# A nanobody against the helical face of an O-methyltransferase

The surface this nanobody covers is one side of a helix and a short stretch of neighbouring strand on an O-methyltransferase from Paenibacillaceae. Charged side chains lie among hydrophobic ones along the helix. Nothing here has been made or tested at the bench, so all structures and outcomes are predictions.

Target sequence: MNPIPNPHPMPLSRQLDLVFREIRDELSAVSSGTLFIHIRNNTIGKFGIRHLPIIPKNGKIIPDSSPGLSQRHQDAFRLMVIEALKHRRGWTHGEIQIDFRLKQNVLHASIVFESNYNLANLLHTGKT

Starting nanobody: EVQLQESGGGLVQAGGSLRLSCAASGRTSIIAVSGWFRQAPGKEREFVAEIIFKFGKTYYADSVKGRFTISRDNAKNTVYLQMNSLKPEDTAVYYCAARTVFIFEYQYWGQGTQVTVSS

In silico complex, binder last:
Amino acid sequence: MNPIPNPHPMPLSRQLDLVFREIRDELSAVSSGTLFIHIRNNTIGKFGIRHLPIIPKNGKIIPDSSPGLSQRHQDAFRLMVIEALKHRRGWTHGEIQIDFRLKQNVLHASIVFESNYNLANLLHTGKT
Amino acid sequence: EVQLQESGGGLVQAGGSLRLSCAASGRTSIIAVSGWFRQAPGKEREFVAEIIFKFGKTYYADSVKGRFTISRDNAKNTVYLQMNSLKPEDTAVYYCAARTVFIFEYQYWGQGTQVTVSS
């Protein structure tokens, strides 16, 4: 990349507000899936919802008609992600994956952290 | 451990007001969301109101929206339910409840306080 990045850091919690606002309609249409959030240099880059596999039965696909996440569910979800970011252990590049599902109108979720390292970056840009 | 104690219940005439308090003690720093539930005789416990501490965001059951207000004292471990324009159908035992960020079901419950609205 030719231009030097000019990071004007919006706090990650503020960035997460934008993420959840963008995916609001999609979350309201699904009852389960995986929210992924890529973090690069303390900034959210790519994010979205990984949907569950479609499994045909008797040669047909049965649409899921279950209600999706209400705004109350989504606010609780956002709070969980914001709090989970505090458990990031100093890595600046990585991914957060949150598997979620509604079960009897109760949101269930689990969080996976993945930290990413690039040896070339350590040799080239590492604290120079 | 988290302990919750409700207060402020009682007998009130229809159209009246009442303010419930929920005092939390113990390891209160883990509490991120508090709410109120109620149970009338012969009925299932139902959601009334909830507040998310970090966002100040509130939610209400449709049956109480516009009449009840949940709030939190930022300096204290106390959550309130202001109940206005009370109706006989609001008669119930009211329970305070609390949960942490990572558990979406309410884990901590008070003993309940009776609210009786007479016609």
């Amino acid at each position: 990349m030719n231009p030097i990045p000019n990071p004007h850091p919006m706090p990650l919690s503020r960035q997460l507000d934008l993420v959840f606002r963008e995916i609001r309609d999609e979350l309201s249409a699904v009852s389960s899936g995986t929210l992924f959030i890529h973090i690069r240099n303390n900034t959210i880059g790519k994010f979205g919802i990984r949907h569950l596999p479609i499994i045909p039965k008797n040669g047909k696909i049965i649409p899921d008609s279950s209600p999706g996440l209400s705004q109350r569910h989504q606010d609780a979800f956002r709070l969980m992600v914001i709090e989970a970011l505090k458990h990031r252990r100093g890595w600046t590049h990585g991914e957060i994956q949150i598997d979620f599902r509604l079960k009897q109108n109760v949101l269930h979720a689990s969080i996976v952290f993945e930290s990413n390292y690039n040896l070339a970056n350590l040799l080239h840009t590492g604290k120079t | 451990e988290v302990q919750l104690q409700e207060s402020g219940g009682g007998l009130v005439q229809a159209g009246g007001s009442l303010r419930l308090s929920c005092a939390a003690s113990g390891r209160t720093s883990i509490i991120a969301v508090s709410g109120w539930f109620r149970q009338a005789p012969g009925k299932e416990r139902e959601f009334v109101a909830e507040i998310i501490f970090k966002f100040g965001k509130t939610y209400y059951a449709d049956s109480v929206k516009g009449r009840f207000t949940i709030s939190r004292d930022n300096a204290k471990n106390t959550v309130y339910l202001q109940m206005n324009s009370l109706k006989p159908e609001d008669t119930a035992v009211y329970y305070c409840a609390a949960r942490t960020v990572f558990i979406f079901e309410y884990q901590y419950w008070g003993q309940g306080t009776q609210v009786t609205v007479s016609s």

Residues are numbered sequentially along each chain, with no antibody numbering scheme. Each design makes one change to the best design so far and is compared with it.

## Along the helix, from Glu83 to Arg72

Binder Val101, in CDR3, rests against the target's Leu79, Met80 and Glu83. What happens when Val101Phe puts a ring there? The modelled interface deteriorates. Phenylalanine touches the same three residues, but binder Ile52 loses target Asp75, and binder Lys54 leaves Leu79 and Ile82 for a salt bridge with Glu83. The extra bulk probably unsettles CDR2.

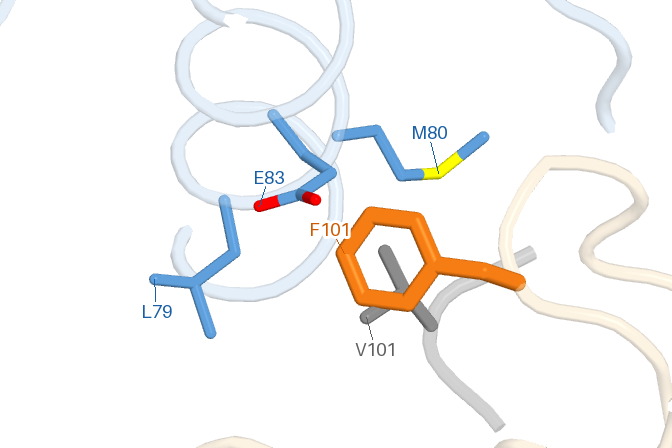
Val101Phe beside target Leu79, Met80 and Glu83, with the old side chain gray, the new one orange and the target's residues blue. Here and below, any dashes link polar atoms that lie close in one sampled model; some don't hold up in repeat predictions, and the text doesn't count them.

In CDR2, Tyr59 lies against target Gln71, Arg72 and Asp75, hydrogen bonding to Asp75 and the Gln71 backbone. How does the smaller amide of Tyr59Asn compare? The modelled interface improves, and Asn59 is carried forward. It gives up Gln71 but retains the Arg72 contact and the Asp75 hydrogen bond. A compact polar group may suit this charged spot better than a ring.

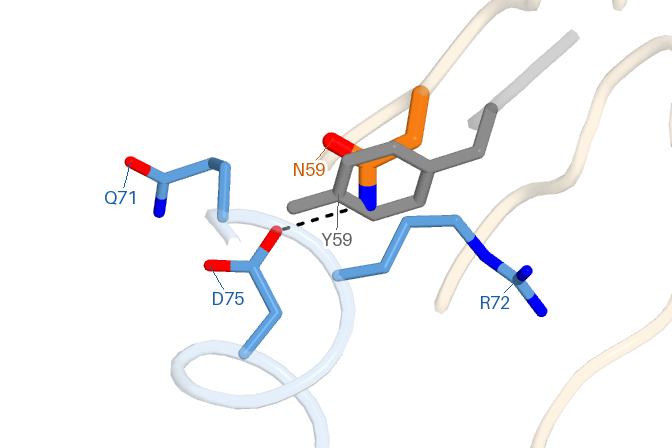
Tyr59Asn with target Gln71, Arg72 and Asp75.

Nearby in CDR2, Lys57 forms a salt bridge with target Asp75. What follows from the hydrophobic change Lys57Ile? A sharp deterioration of the modelled interface. Isoleucine only grazes Asp75 and Arg78, and probably leaves the acidic group short of a partner.

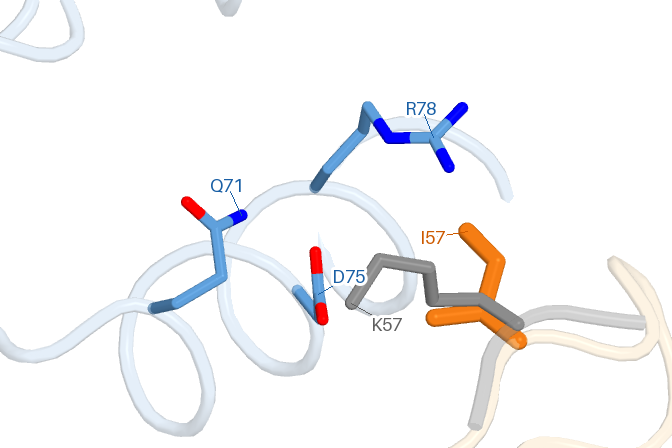
Lys57Ile with target Gln71, Asp75 and Arg78.

Another CDR2 salt bridge joins Glu50 to target Arg72. Since aromatic rings can stack against arginine, how does Glu50Tyr fare? The modelled interface deteriorates greatly, and the nanobody can no longer be placed reliably. Lost charge pairing, added bulk or both could be responsible.

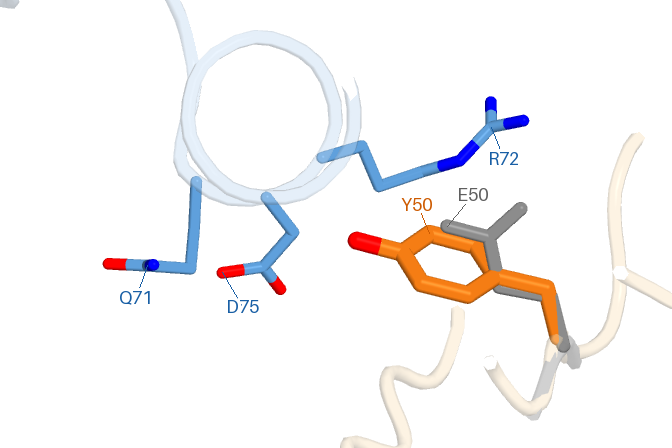
Glu50Tyr, laid onto the earlier design's pose, with target Gln71, Arg72 and Asp75.

## Phenylalanines on the helix and strand

Phe104 of CDR3 now bridges the target's helix and strand, touching Arg72, His73, Ala76, Val106 and Leu107. What does Phe104Leu do, keeping the hydrophobic character without the ring? It makes the modelled interface deteriorate markedly. Leucine reaches just Met80 and Leu107, which suggests that spanning this patch takes a broad, flat side chain.

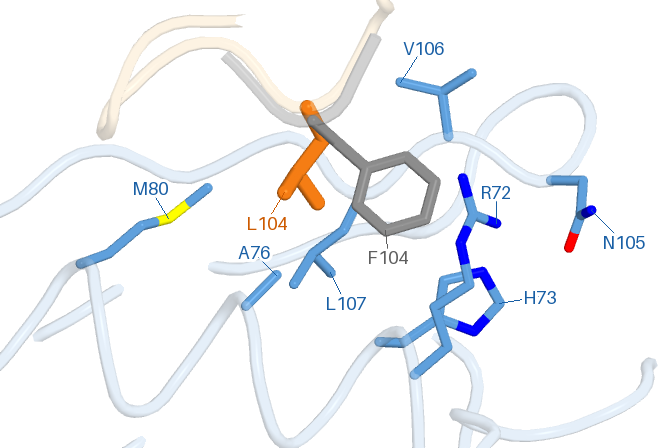
Phe104Leu among target Arg72, His73, Ala76, Met80, Val106 and Leu107.

Phe55, in CDR2, covers target Arg78, Leu79 and Ile82. Where does the shorter Phe55Val leave the design? The modelled interface deteriorates severely, with no dependable binding arrangement. Valine is probably too short to cover that largely hydrophobic ridge.

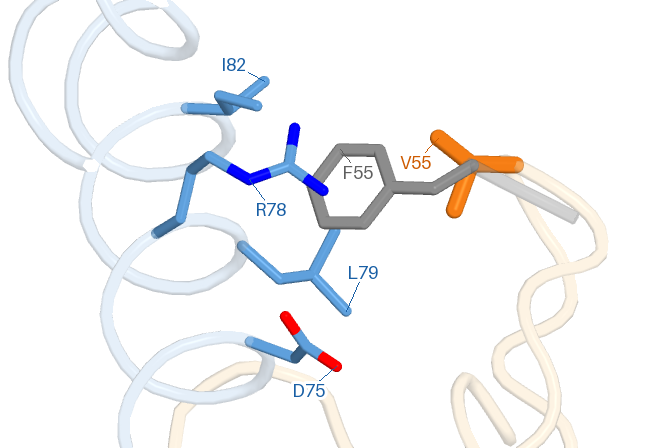
Phe55Val with target Asp75, Arg78, Leu79 and Ile82.

Back in CDR3, Phe102 sits against target Met80, Glu83 and Ala84. How does this mixed surface take the polar change Phe102Gln? Here the modelled interface deteriorates. Glutamine merely brushes Met80, so the ring's nonpolar contact seems to matter more than any chance to hydrogen bond with Glu83.

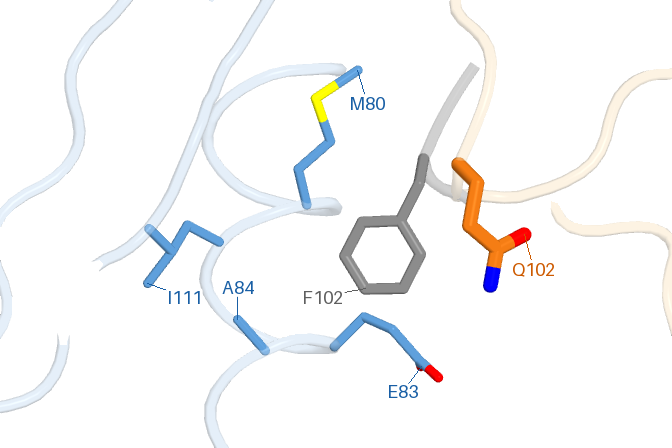
Phe102Gln with target Met80, Glu83, Ala84 and Ile111.

## Around Leu79 and out to Arg72

In the best design so far, binder Val101 touches target Leu79 and Glu83. What comes of making it smaller and polar with Val101Ser? The modelled interface improves, and Ser101 joins Asn59 in the designs that follow. Serine touches the same two residues, so the contacts do not explain the gain. Given the result with phenylalanine, space here may be tight.

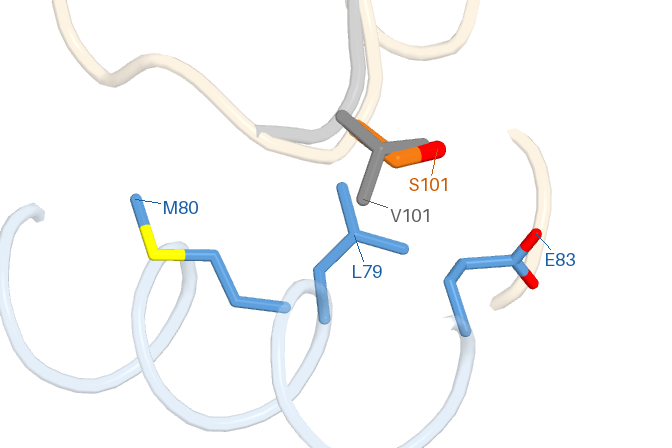
Val101Ser with target Leu79, Met80 and Glu83.

Tyr106, in the binder's CDR3, makes only glancing contact with target Arg72. What is the effect of Tyr106Leu? The modelled interface deteriorates steeply, and the nanobody's position becomes uncertain. So light a contact hardly accounts for this; the tyrosine may help shape CDR3.

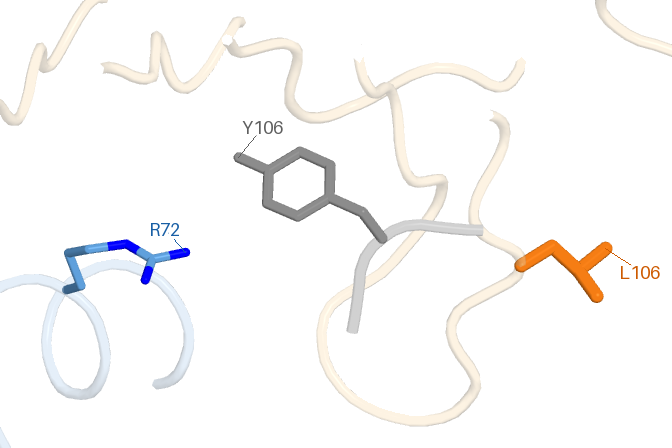
Tyr106Leu, laid onto the earlier design's pose, beside target Arg72.

Lys54 of CDR2 touches target Leu79 and Ile82 and pairs with Glu83, but also lies near the like charge of Lys86. How does removing its charge with Lys54Tyr play out? On balance, the modelled interface deteriorates. Tyrosine keeps Ile82 and hydrogen bonds to target Ser13, but the Leu79 contact and salt bridge vanish, and binder Phe102 loses Met80. These losses apparently outweigh any relief from repulsion.

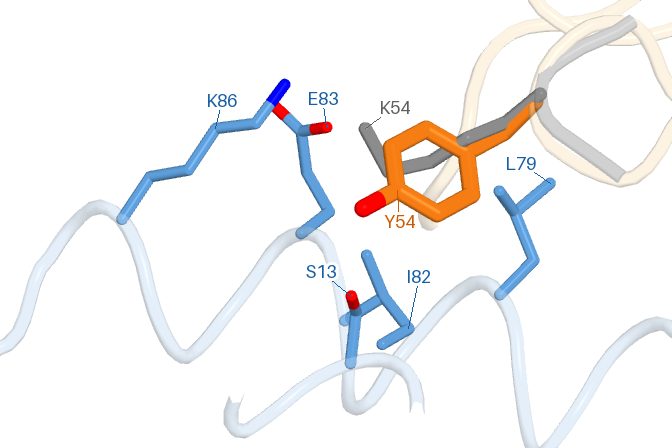
Lys54Tyr with target Ser13, Leu79, Ile82, Glu83 and Lys86.

In CDR1, Ala32 is just within reach of target Leu79. What if Ala32Met extends a longer hydrophobic chain from there? The modelled interface deteriorates heavily, and no trustworthy complex emerges. There may be no room for methionine between the loops and the helix.

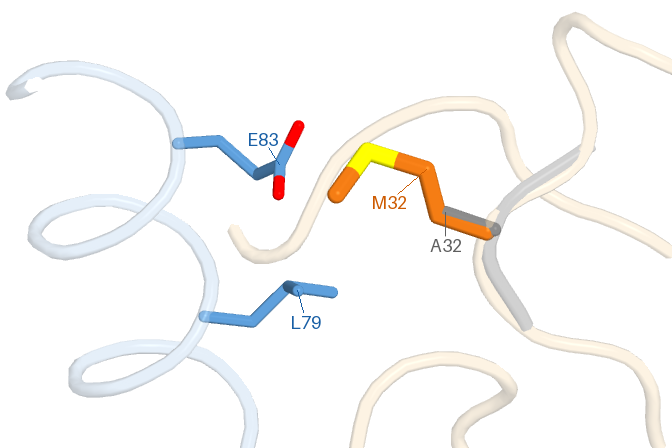
Ala32Met, laid onto the earlier design's pose, with target Leu79 and Glu83.

Its CDR1 neighbour Val33 also skims target Leu79. What difference does the single extra carbon of Val33Ile make? A large one: the modelled interface deteriorates, leaving the nanobody without a settled position. The contacts offer little explanation, though Val33 may fit snugly within the nanobody itself.

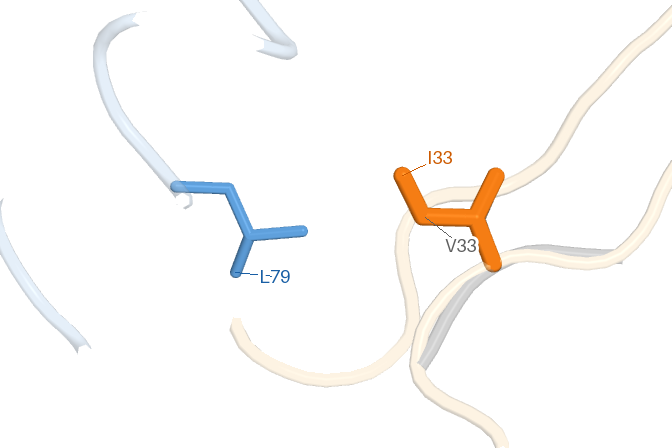
Val33Ile, laid onto the earlier design's pose, beside target Leu79.

## Where CDR2 and CDR3 meet the target

Binder Phe55 still covers target Arg78, Leu79 and Ile82. What happens when Phe55Gly trades its side chain for backbone flexibility? The modelled interface deteriorates drastically. Glycine makes no consistent contact with the target, and binder Lys54 loses Leu79. Together with valine, this suggests that the ridge needs a large side chain.

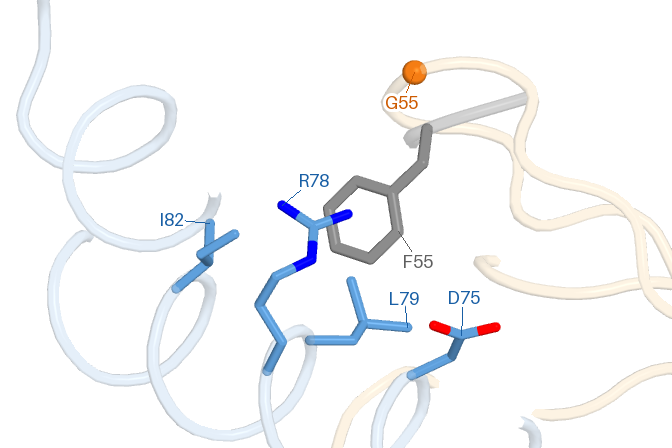
Phe55Gly with target Asp75, Arg78, Leu79 and Ile82.

Binder Phe104 spans target Arg72, His73, Ala76, Val106 and Leu107. How does the larger ring system of Phe104Trp compare? The modelled interface is about unchanged, and phenylalanine stays. Tryptophan touches the same residues, so either aromatic seems able to cover the patch that leucine could not.

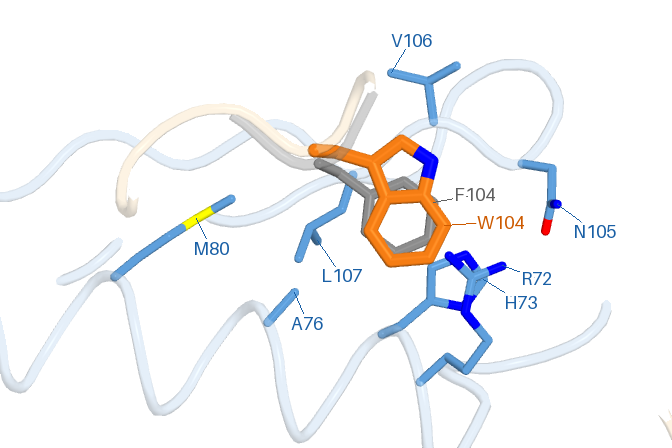
Phe104Trp among target Arg72, His73, Ala76, Val106 and Leu107.

Binder Ser101 sits against target Leu79 and Glu83. What does Ser101Asn, polar too but larger, bring? It brings a major deterioration of the modelled interface, and the placement becomes unreliable. Polarity alone therefore seems not to explain serine's advantage. The smallest residue tried does best, though size cannot explain why asparagine is so disruptive when phenylalanine still finds a place.

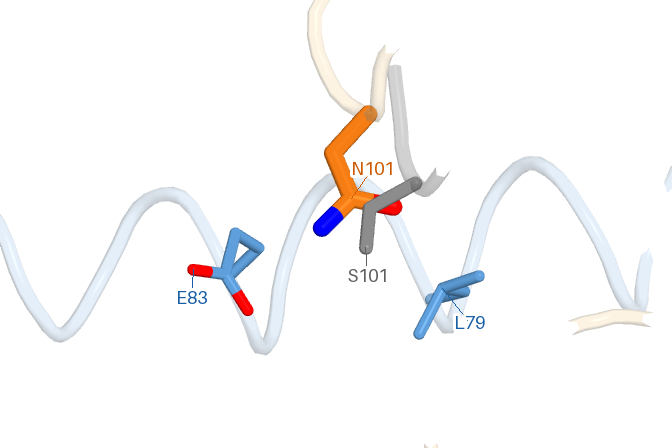
Ser101Asn with target Leu79 and Glu83.

Next door, binder Phe102 contacts target Met80, Glu83 and Ala84. How does this site respond to Phe102Trp? The modelled interface deteriorates sharply, with no convincing arrangement of the two proteins. Glutamine made little contact here and tryptophan may be too bulky, so the site appears selective for both chemistry and size.

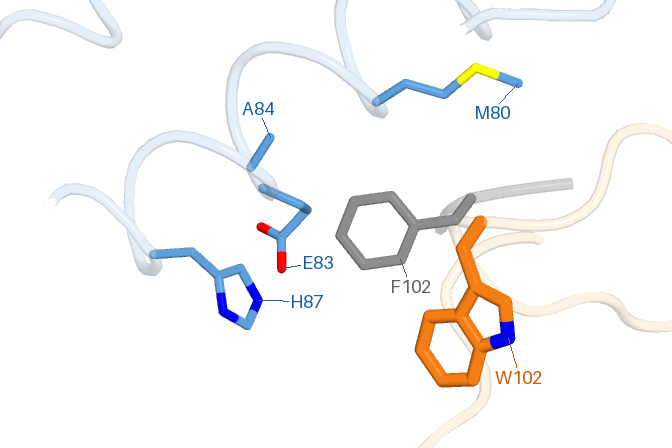
Phe102Trp, laid onto the earlier design's pose, with target Met80, Glu83, Ala84 and His87.

Binder Asn59 touches target Arg72 and hydrogen bonds to Asp75. What results when Asn59Gln moves the amide one carbon further out? The modelled interface deteriorates. Glutamine keeps both interactions and adds Gln71, but binder Lys57 now lies near the like charge of target Arg78. As with tyrosine, a longer reach may disturb the fit around Asp75.

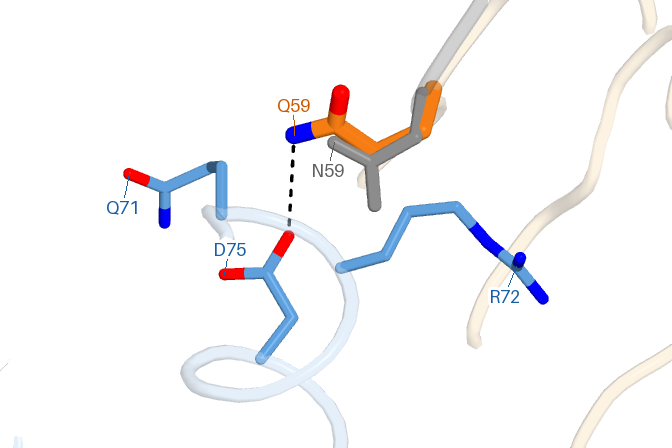
Asn59Gln with target Gln71, Arg72 and Asp75.

## The whole interface

The best design overall carries Tyr59Asn/Val101Ser. Its modelled interface improves greatly on the starting one and is predicted with confidence.

Final nanobody: EVQLQESGGGLVQAGGSLRLSCAASGRTSIIAVSGWFRQAPGKEREFVAEIIFKFGKTNYADSVKGRFTISRDNAKNTVYLQMNSLKPEDTAVYYCAARTSFIFEYQYWGQGTQVTVSS

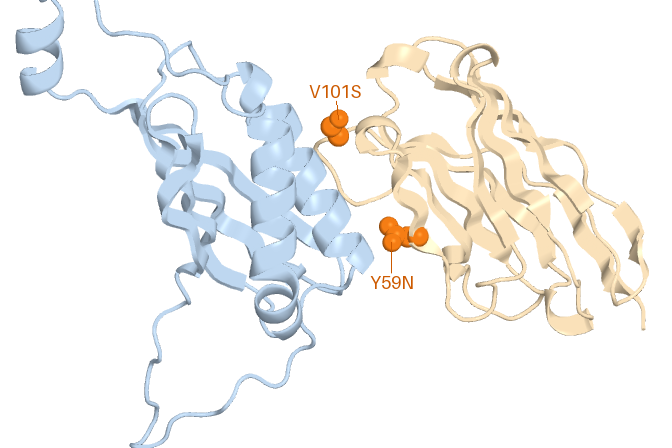
The final complex, with the target pale blue, the binder pale orange and the side chains that differ from the start as orange spheres.

The predictions favor a binder that matches the helix's charges: Glu50 against target Arg72, Lys57 against Asp75 and Lys54 against Glu83. They favor aromatic cover between those charges, with Phe55 over target Arg78, Leu79 and Ile82, Phe102 over Met80 and Ala84, and phenylalanine or tryptophan at binder position 104 bridging helix and strand. Compact polar residues do best at two binder positions, with Asn59 hydrogen bonding to target Asp75 and Ser101 beside Leu79 and Glu83.

The predictions argue against giving up the salt bridges, replacing the three phenylalanines with non-aromatic residues, or enlarging binder positions 32, 33, 59, 101 and 102. They also favor keeping binder Tyr106, which, like Ala32 and Val33, seems to matter far more than its light contact with the target would suggest.